# Minibinder mutants against a BolA family regulator

The target is a BolA family transcriptional regulator from a Pelagibacteraceae bacterium.

Target sequence: MNLDNIKILLQDISQFEILEIIDNSAKHKGHTGVENSSTMLTHVELRILNKNNLNKIDIHRTIHKKLDSVFKFGLHSLEIKISNR

Starting binder: NNLEEEEEYISTFLQEHKGKNYYVVYEVDEEDPDIVTLYVWINGELKELATVPATTDEEVRARAAELLDQL

This is the structural model for those sequences.
Amino acid sequence: MNLDNIKILLQDISQFEILEIIDNSAKHKGHTGVENSSTMLTHVELRILNKNNLNKIDIHRTIHKKLDSVFKFGLHSLEIKISNR
Amino acid sequence: NNLEEEEEYISTFLQEHKGKNYYVVYEVDEEDPDIVTLYVWINGELKELATVPATTDEEVRARAAELLDQL
Repeated sequence: MNLDNIKILLQDISQFEILEIIDNSAKHKGHTGVENSSTMLTHVELRILNKNNLNKIDIHRTIHKKLDSVFKFGLHSLEIKISNR
Repeated sequence: NNLEEEEEYISTFLQEHKGKNYYVVYEVDEEDPDIVTLYVWINGELKELATVPATTDEEVRARAAELLDQL
């Protein structure tokens, strides 16, 4: 599981734009669950453009559903930073 | 006002509470950055818990633990 998998899972979203996908796993490795650092994706940060003025919770729901398999395989944290311009 | 771009923030994190794992979600209030609204994923549904003061990850986790006790 890597960032390219995240890109593929999110590629069909049209309601908002994905600006950046960041793997923060190494920066947060002090948390539990990092057993094989070369293959573990545990902390993901997304930066998105909310061009359609969507509610934050609806954005989260959309992303969470697309990334269901990522959460099942060990994702500990998903941060979503939303730009509204 | 386009002079200052406010980025909004919503975060999901895994929290163990009394032997169970939860995906806890919080969003920072648009009008008061010292306030968050906490949610939890239960049975495939996102359930709103409460809106509470919190400004650090540690405070958010503490508030989440209290609210999970009330389920």

Every structure and outcome here comes from computational prediction, with nothing measured in an assay.

## 1. T12V

The T12V swap lowers predicted affinity. In the binder's first strand, T12 lies against target F71 and pairs backbones with L78. Valine keeps both and adds side-chain contact with H60 and L78, but binder W41 loses its hydrogen bond to target H60. Removing the hydroxyl may unsettle the surroundings of that histidine. The starting design remains the baseline.

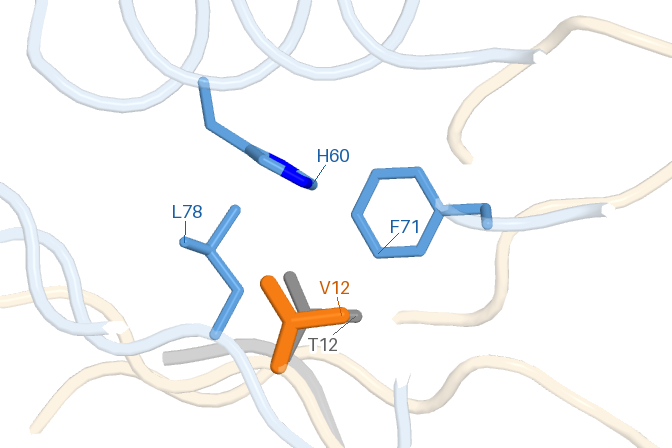
T12V beside target H60, F71 and L78, with the old side chain gray, the new one orange and target residues blue. Dashes in these pictures mark polar contacts in a single prediction; the description keeps to bonds found in a majority of the models.

## 2. V25F

A first look at V25F: it seems to hurt modelled binding badly. V25, in the second strand, rests on target H60. Phenylalanine also reaches I57, while binder W41 loses its hydrogen bond to H60 and binder I10 loses contact with target I80. The ring probably crowds a space that suits something smaller. V25 stays.

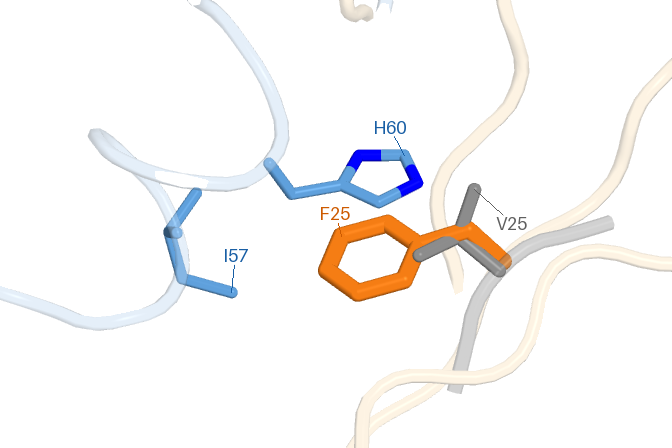
V25F with target I57 and H60.

## 3. E8Y

In the modelled complex, E8Y binds less favorably than the baseline. First-strand E8 contacts target K56, pairs backbones with I82 and hydrogen-bonds to N84. Tyrosine keeps the K56 and I82 contacts but drops the N84 bond, and binder W41 again loses its bond to target H60. Giving up a negative charge beside a lysine may also cost something. E8 stays.

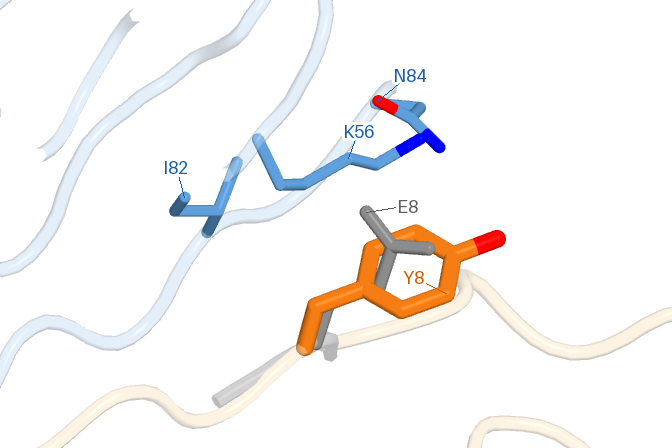
E8Y with target K56, I82 and N84.

## 4. Y23R

The Y23R swap raises predicted affinity. Y23, in the second strand, lies against target F71 and hydrogen-bonds to the backbone of F71 and L75. Arginine trades those bonds for a salt bridge with D68 and a hydrogen bond and close contact with H64, while still touching F71. Its long chain and charged tip appear to suit a helix face where an aromatic ring neighbors an acid. This mutant becomes the baseline.

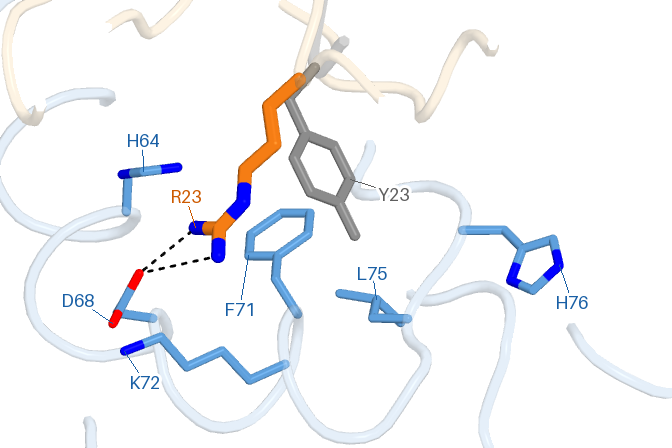
Y23R with target H64, D68, F71, K72, L75 and H76.

## 5. E8Q and L46I

Checking E8Q with L46I: the pair seems to weaken computed binding. Glutamine keeps the hydrogen bonds to target I82 and N84 but cannot form the salt bridge that E8 makes with K56 in this baseline. In the fourth strand, L46 leans on target R61, whereas isoleucine only grazes that helix. Either loss could explain the result, and neither swap is kept.

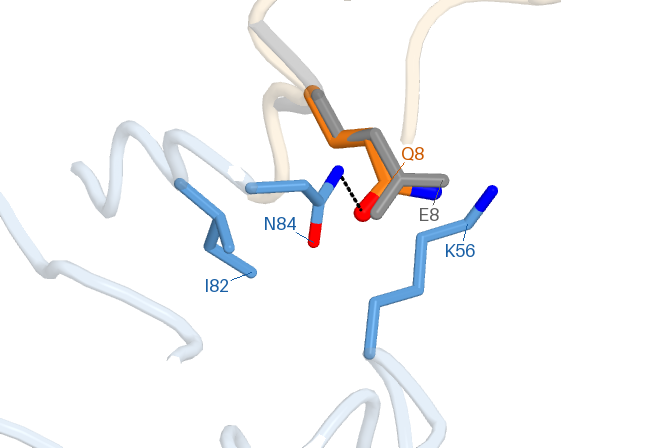
E8Q with target K56, I82 and N84.

## 6. Y9R and T12H

With Y9R and T12H, the binder is predicted to bind far less favorably than the baseline. Y9 had hydrogen-bonded to target E79 and lain across E79 and K81, while T12 had met F71 and L78. The mutant cannot be placed reliably on the target, so there are no new contacts to read. Arginine might be repelled by K81, or histidine might be too bulky beside F71. Both swaps are dropped.

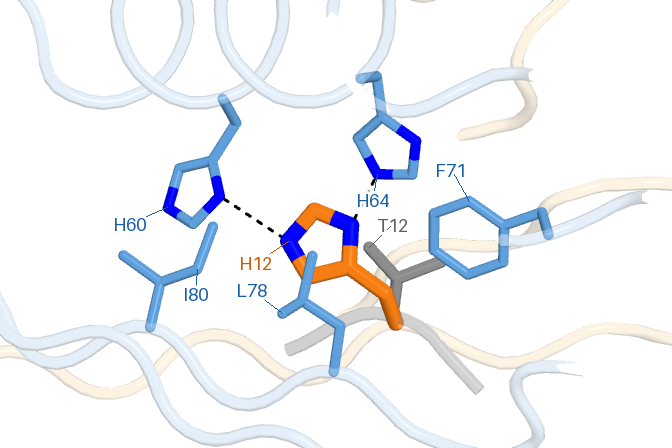
T12H with target H60, H64, F71, L78 and I80.

## 7. F13Y and E30D

The F13Y and E30D swaps together improve predicted affinity. First-strand F13 only brushes target H76 and S77, whereas tyrosine settles against S77. In a binder loop, the shorter D30 preserves the salt bridge to target K56. Binder S11 also gains a hydrogen bond to the target L78 backbone, and binder L46 reaches target I57. A snugger fit along the paired strands is plausible, though neither swap can be credited alone. Both enter the baseline.

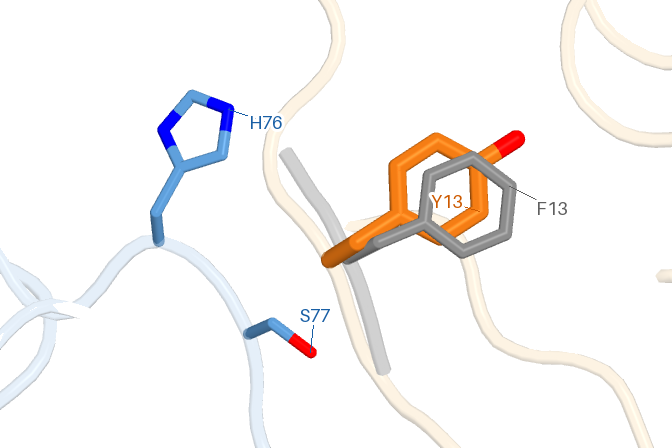
F13Y with target H76 and S77.

## 8. E4D and I10N

A first look at E4D with I10N: modelled binding seems much weaker. Loop position 4 goes from no lasting contact to a glancing one with target S83. I10 sits between target H60 and I80, where helix meets strand. Asparagine keeps the backbone pairing and hydrogen-bonds to H60, but loses side-chain contact with I80, and binder S11 and Y13 lose their hold on the target strand. A polar group in this partly hydrophobic groove is the likelier cause. The baseline stands.

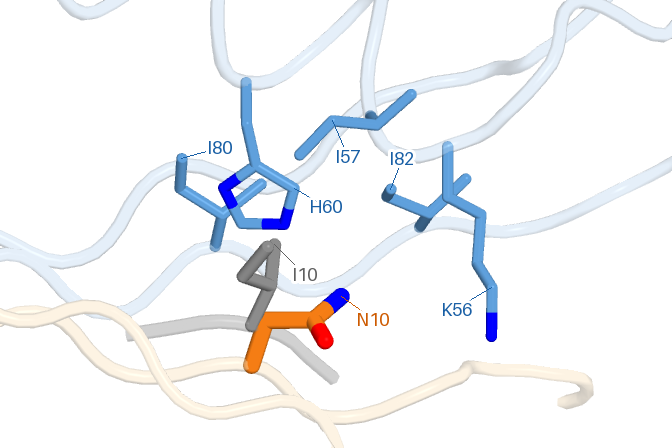
I10N with target K56, I57, H60, I80 and I82.

## 9. L14W and W41T

In the modelled complex, the L14W and W41T mutant binds less favorably than the baseline. Tryptophan at 14 keeps leucine's contacts with target H76, reaches F71 and hydrogen-bonds to the L75 backbone. In the third strand, however, W41 had covered target H60, R61 and H64 and hydrogen-bonded to H60, and threonine makes no lasting contact. Binder R23 also loses target H64. Uncovering the helix probably outweighs the new contacts. Neither swap is kept.

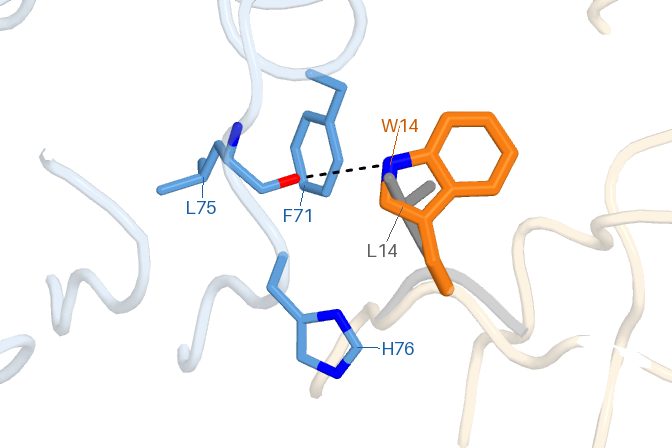
L14W with target F71, L75 and H76.

## 10. I10L and E27D

The I10L and E27D swaps sharply reduce predicted affinity. Leucine touches target K56 and H60 but, like asparagine, loses side-chain contact with I80. In the second strand, D27 keeps the salt bridge to target K56 without lying along the lysine as E27 does. Binder S11 and L14 also lose contacts with the target strand. Shape seems to matter even when chemistry is conserved, although the two effects cannot be separated. Both are discarded.

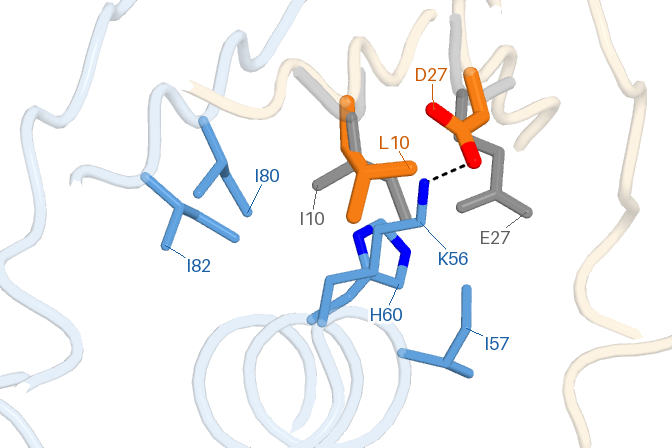
I10L and E27D with target K56, I57, H60, I80 and I82.

## 11. E5P and K18R

Checking E5P with K18R: the pair seems to help computed binding. Both positions are in binder loops, and neither keeps a lasting contact with the target before or after. The contacts do not explain the gain, though proline might stiffen the approach to the first strand. Both swaps join the baseline.

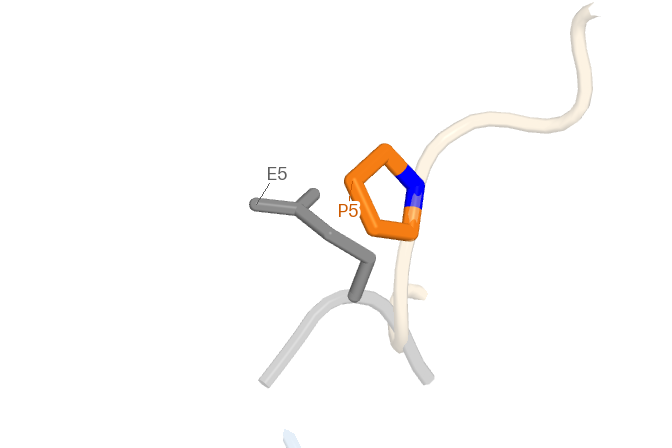
E5P, with no target residue close enough to draw.

## 12. R23S and E27V

With R23S and E27V, the binder is predicted to bind far less favorably than the baseline. Serine gives up arginine's interactions with target D68 and F71 and only skims H64. Valine still touches target K56 but loses the salt bridge and the I57 contact. Removing charge pairs at both ends of the helical face probably accounts for the drop, in unknown shares. R23 and E27 stay.

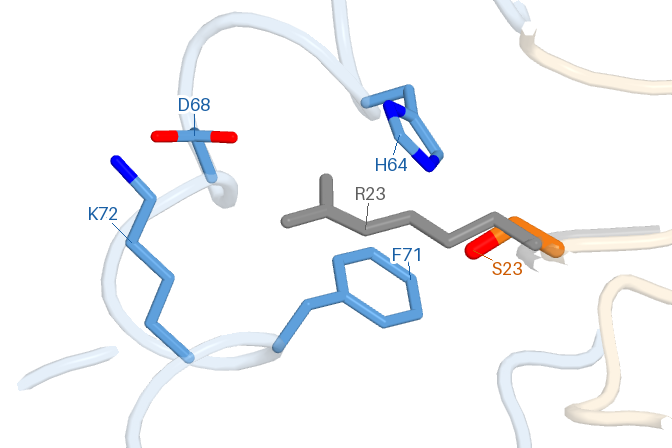
R23S with target H64, D68, F71 and K72.

## 13. Y9M and S11A

The Y9M and S11A swaps leave predicted affinity about the same. Methionine still spans target E79 and K81, without tyrosine's hydrogen bond to E79. Alanine still touches E79, without serine's bond to the L78 backbone. These side-chain bonds appear dispensable while the surfaces stay in contact. The baseline is unchanged.

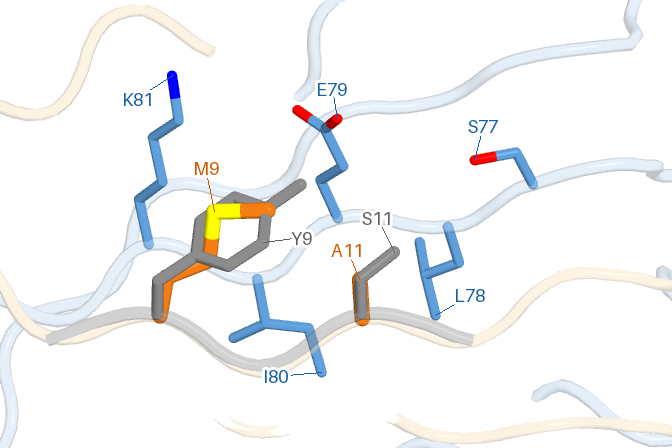
Y9M and S11A with target S77, L78, E79, I80 and K81.

## 14. E6Q

A first look at E6Q: it seems neutral for modelled binding. Either side chain at this loop position only skirts the target's C-terminal end, so the charge probably matters little. Binder N2 gains a backbone hydrogen bond to target K81 with no evident benefit. E6 stays.

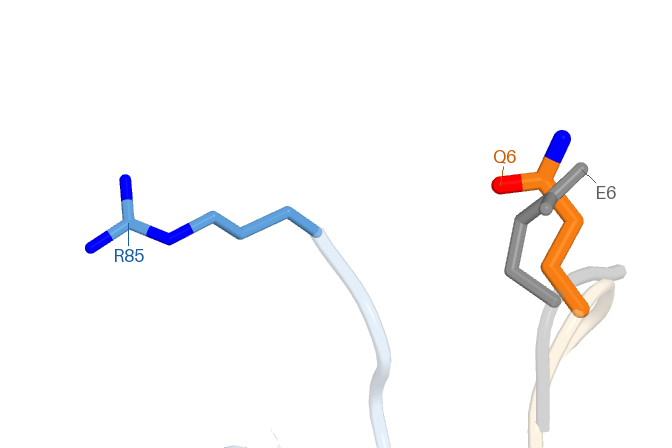
E6Q with target R85.

## 15. S11A

In the modelled complex, S11A alone binds about as favorably as the baseline. Alanine again keeps contact with target E79 and loses the bond to the L78 backbone. With the swap isolated, the serine hydroxyl looks optional. S11 is retained.

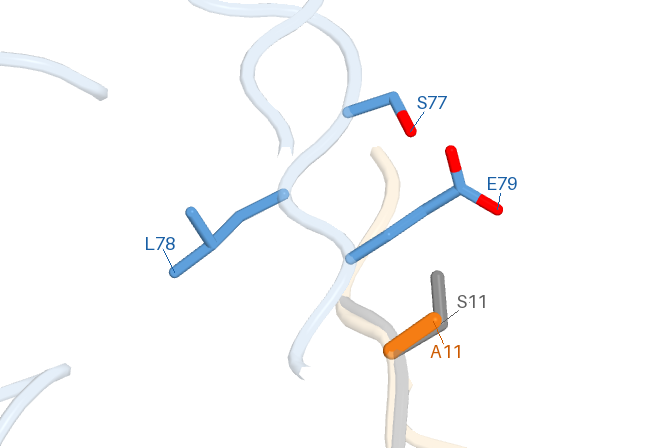
S11A with target S77, L78 and E79.

## 16. E8N and L46F

The E8N and L46F swaps greatly lower predicted affinity. Asparagine hydrogen-bonds to target K56 and keeps the backbone pairing with I82, but no longer lies against either residue. Phenylalanine exchanges leucine's contact with target I57 for H60 and H64, still touching R61. Binder I10 loses contact with target I80, and binder T12 loses its hydrogen bond to H60. The shorter, uncharged N8 or crowding around the histidines could be responsible. Neither swap is kept.

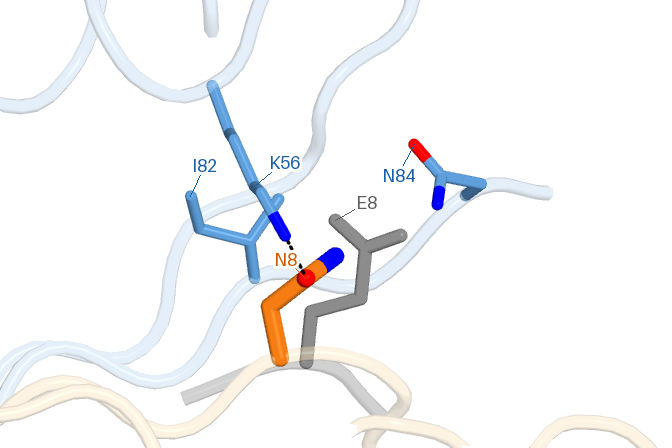
E8N with target K56, I82 and N84.

## 17. E8V and S11I

Checking E8V with S11I: computed binding seems far weaker. Valine keeps the K56 contact and backbone pairing but loses side-chain contact with target I82. Isoleucine touches target E79 without serine's bond to L78, while binder Y9 loses E79 and binder I10 loses side-chain contact with I80. Since alanine is tolerated at 11, the added bulk or the loss of E8 is a likelier cause than the missing hydroxyl. Both swaps are dropped.

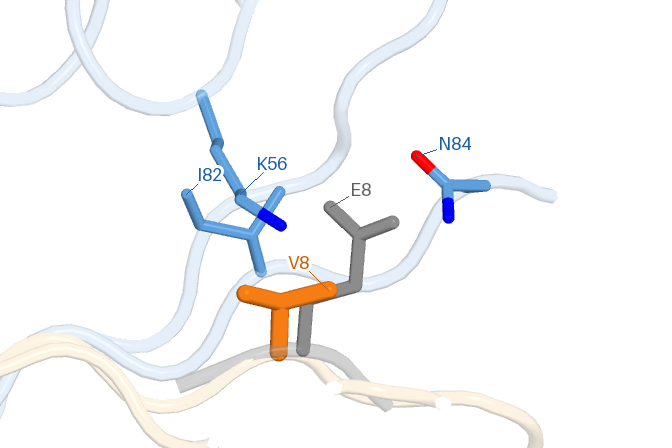
E8V with target K56, I82 and N84.

## The final design

The best design is mutant 11, carrying E5P, F13Y, K18R, Y23R and E30D. It is predicted to bind far better than the start, with a confidently modelled interface.

Final binder: NNLEPEEEYISTYLQEHRGKNYRVVYEVDDEDPDIVTLYVWINGELKELATVPATTDEEVRARAAELLDQL

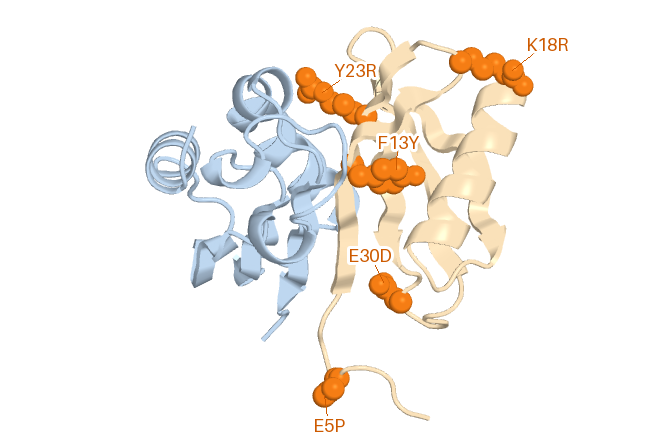
The final complex, with the target pale blue, the binder pale orange and side chains that differ from the start as orange spheres.

## What the target wants

The predictions favor a binder strand that extends the target's sheet, with binder positions 8, 10, 12 and 14 pairing backbones with target I82, I80, L78 and H76. Along it, they favor glutamate at 8, isoleucine at 10 and threonine at 12, though only 8 and 12 are tested by single swaps. Binder positions 6, 9 and 11 are more forgiving, accepting glutamine, methionine and alanine respectively.

Against the target's helical face, the models favor complementary charges: binder R23 for target D68, and binder E27 and D30 for target K56. Between them, a small V25 and a broad W41 cover target H60, while L46 meets I57 and R61. The favored design also has Y13 against target S77, and P5 and R18 in loops, all gained in paired swaps.

The predictions argue against a bulky ring at 25, replacing E8, and losing I10's fit against target I80. They also disfavor mutants that shrink R23, E27 or W41. New contacts alone are a poor guide, since several mutants gain them and still have lower predicted affinity.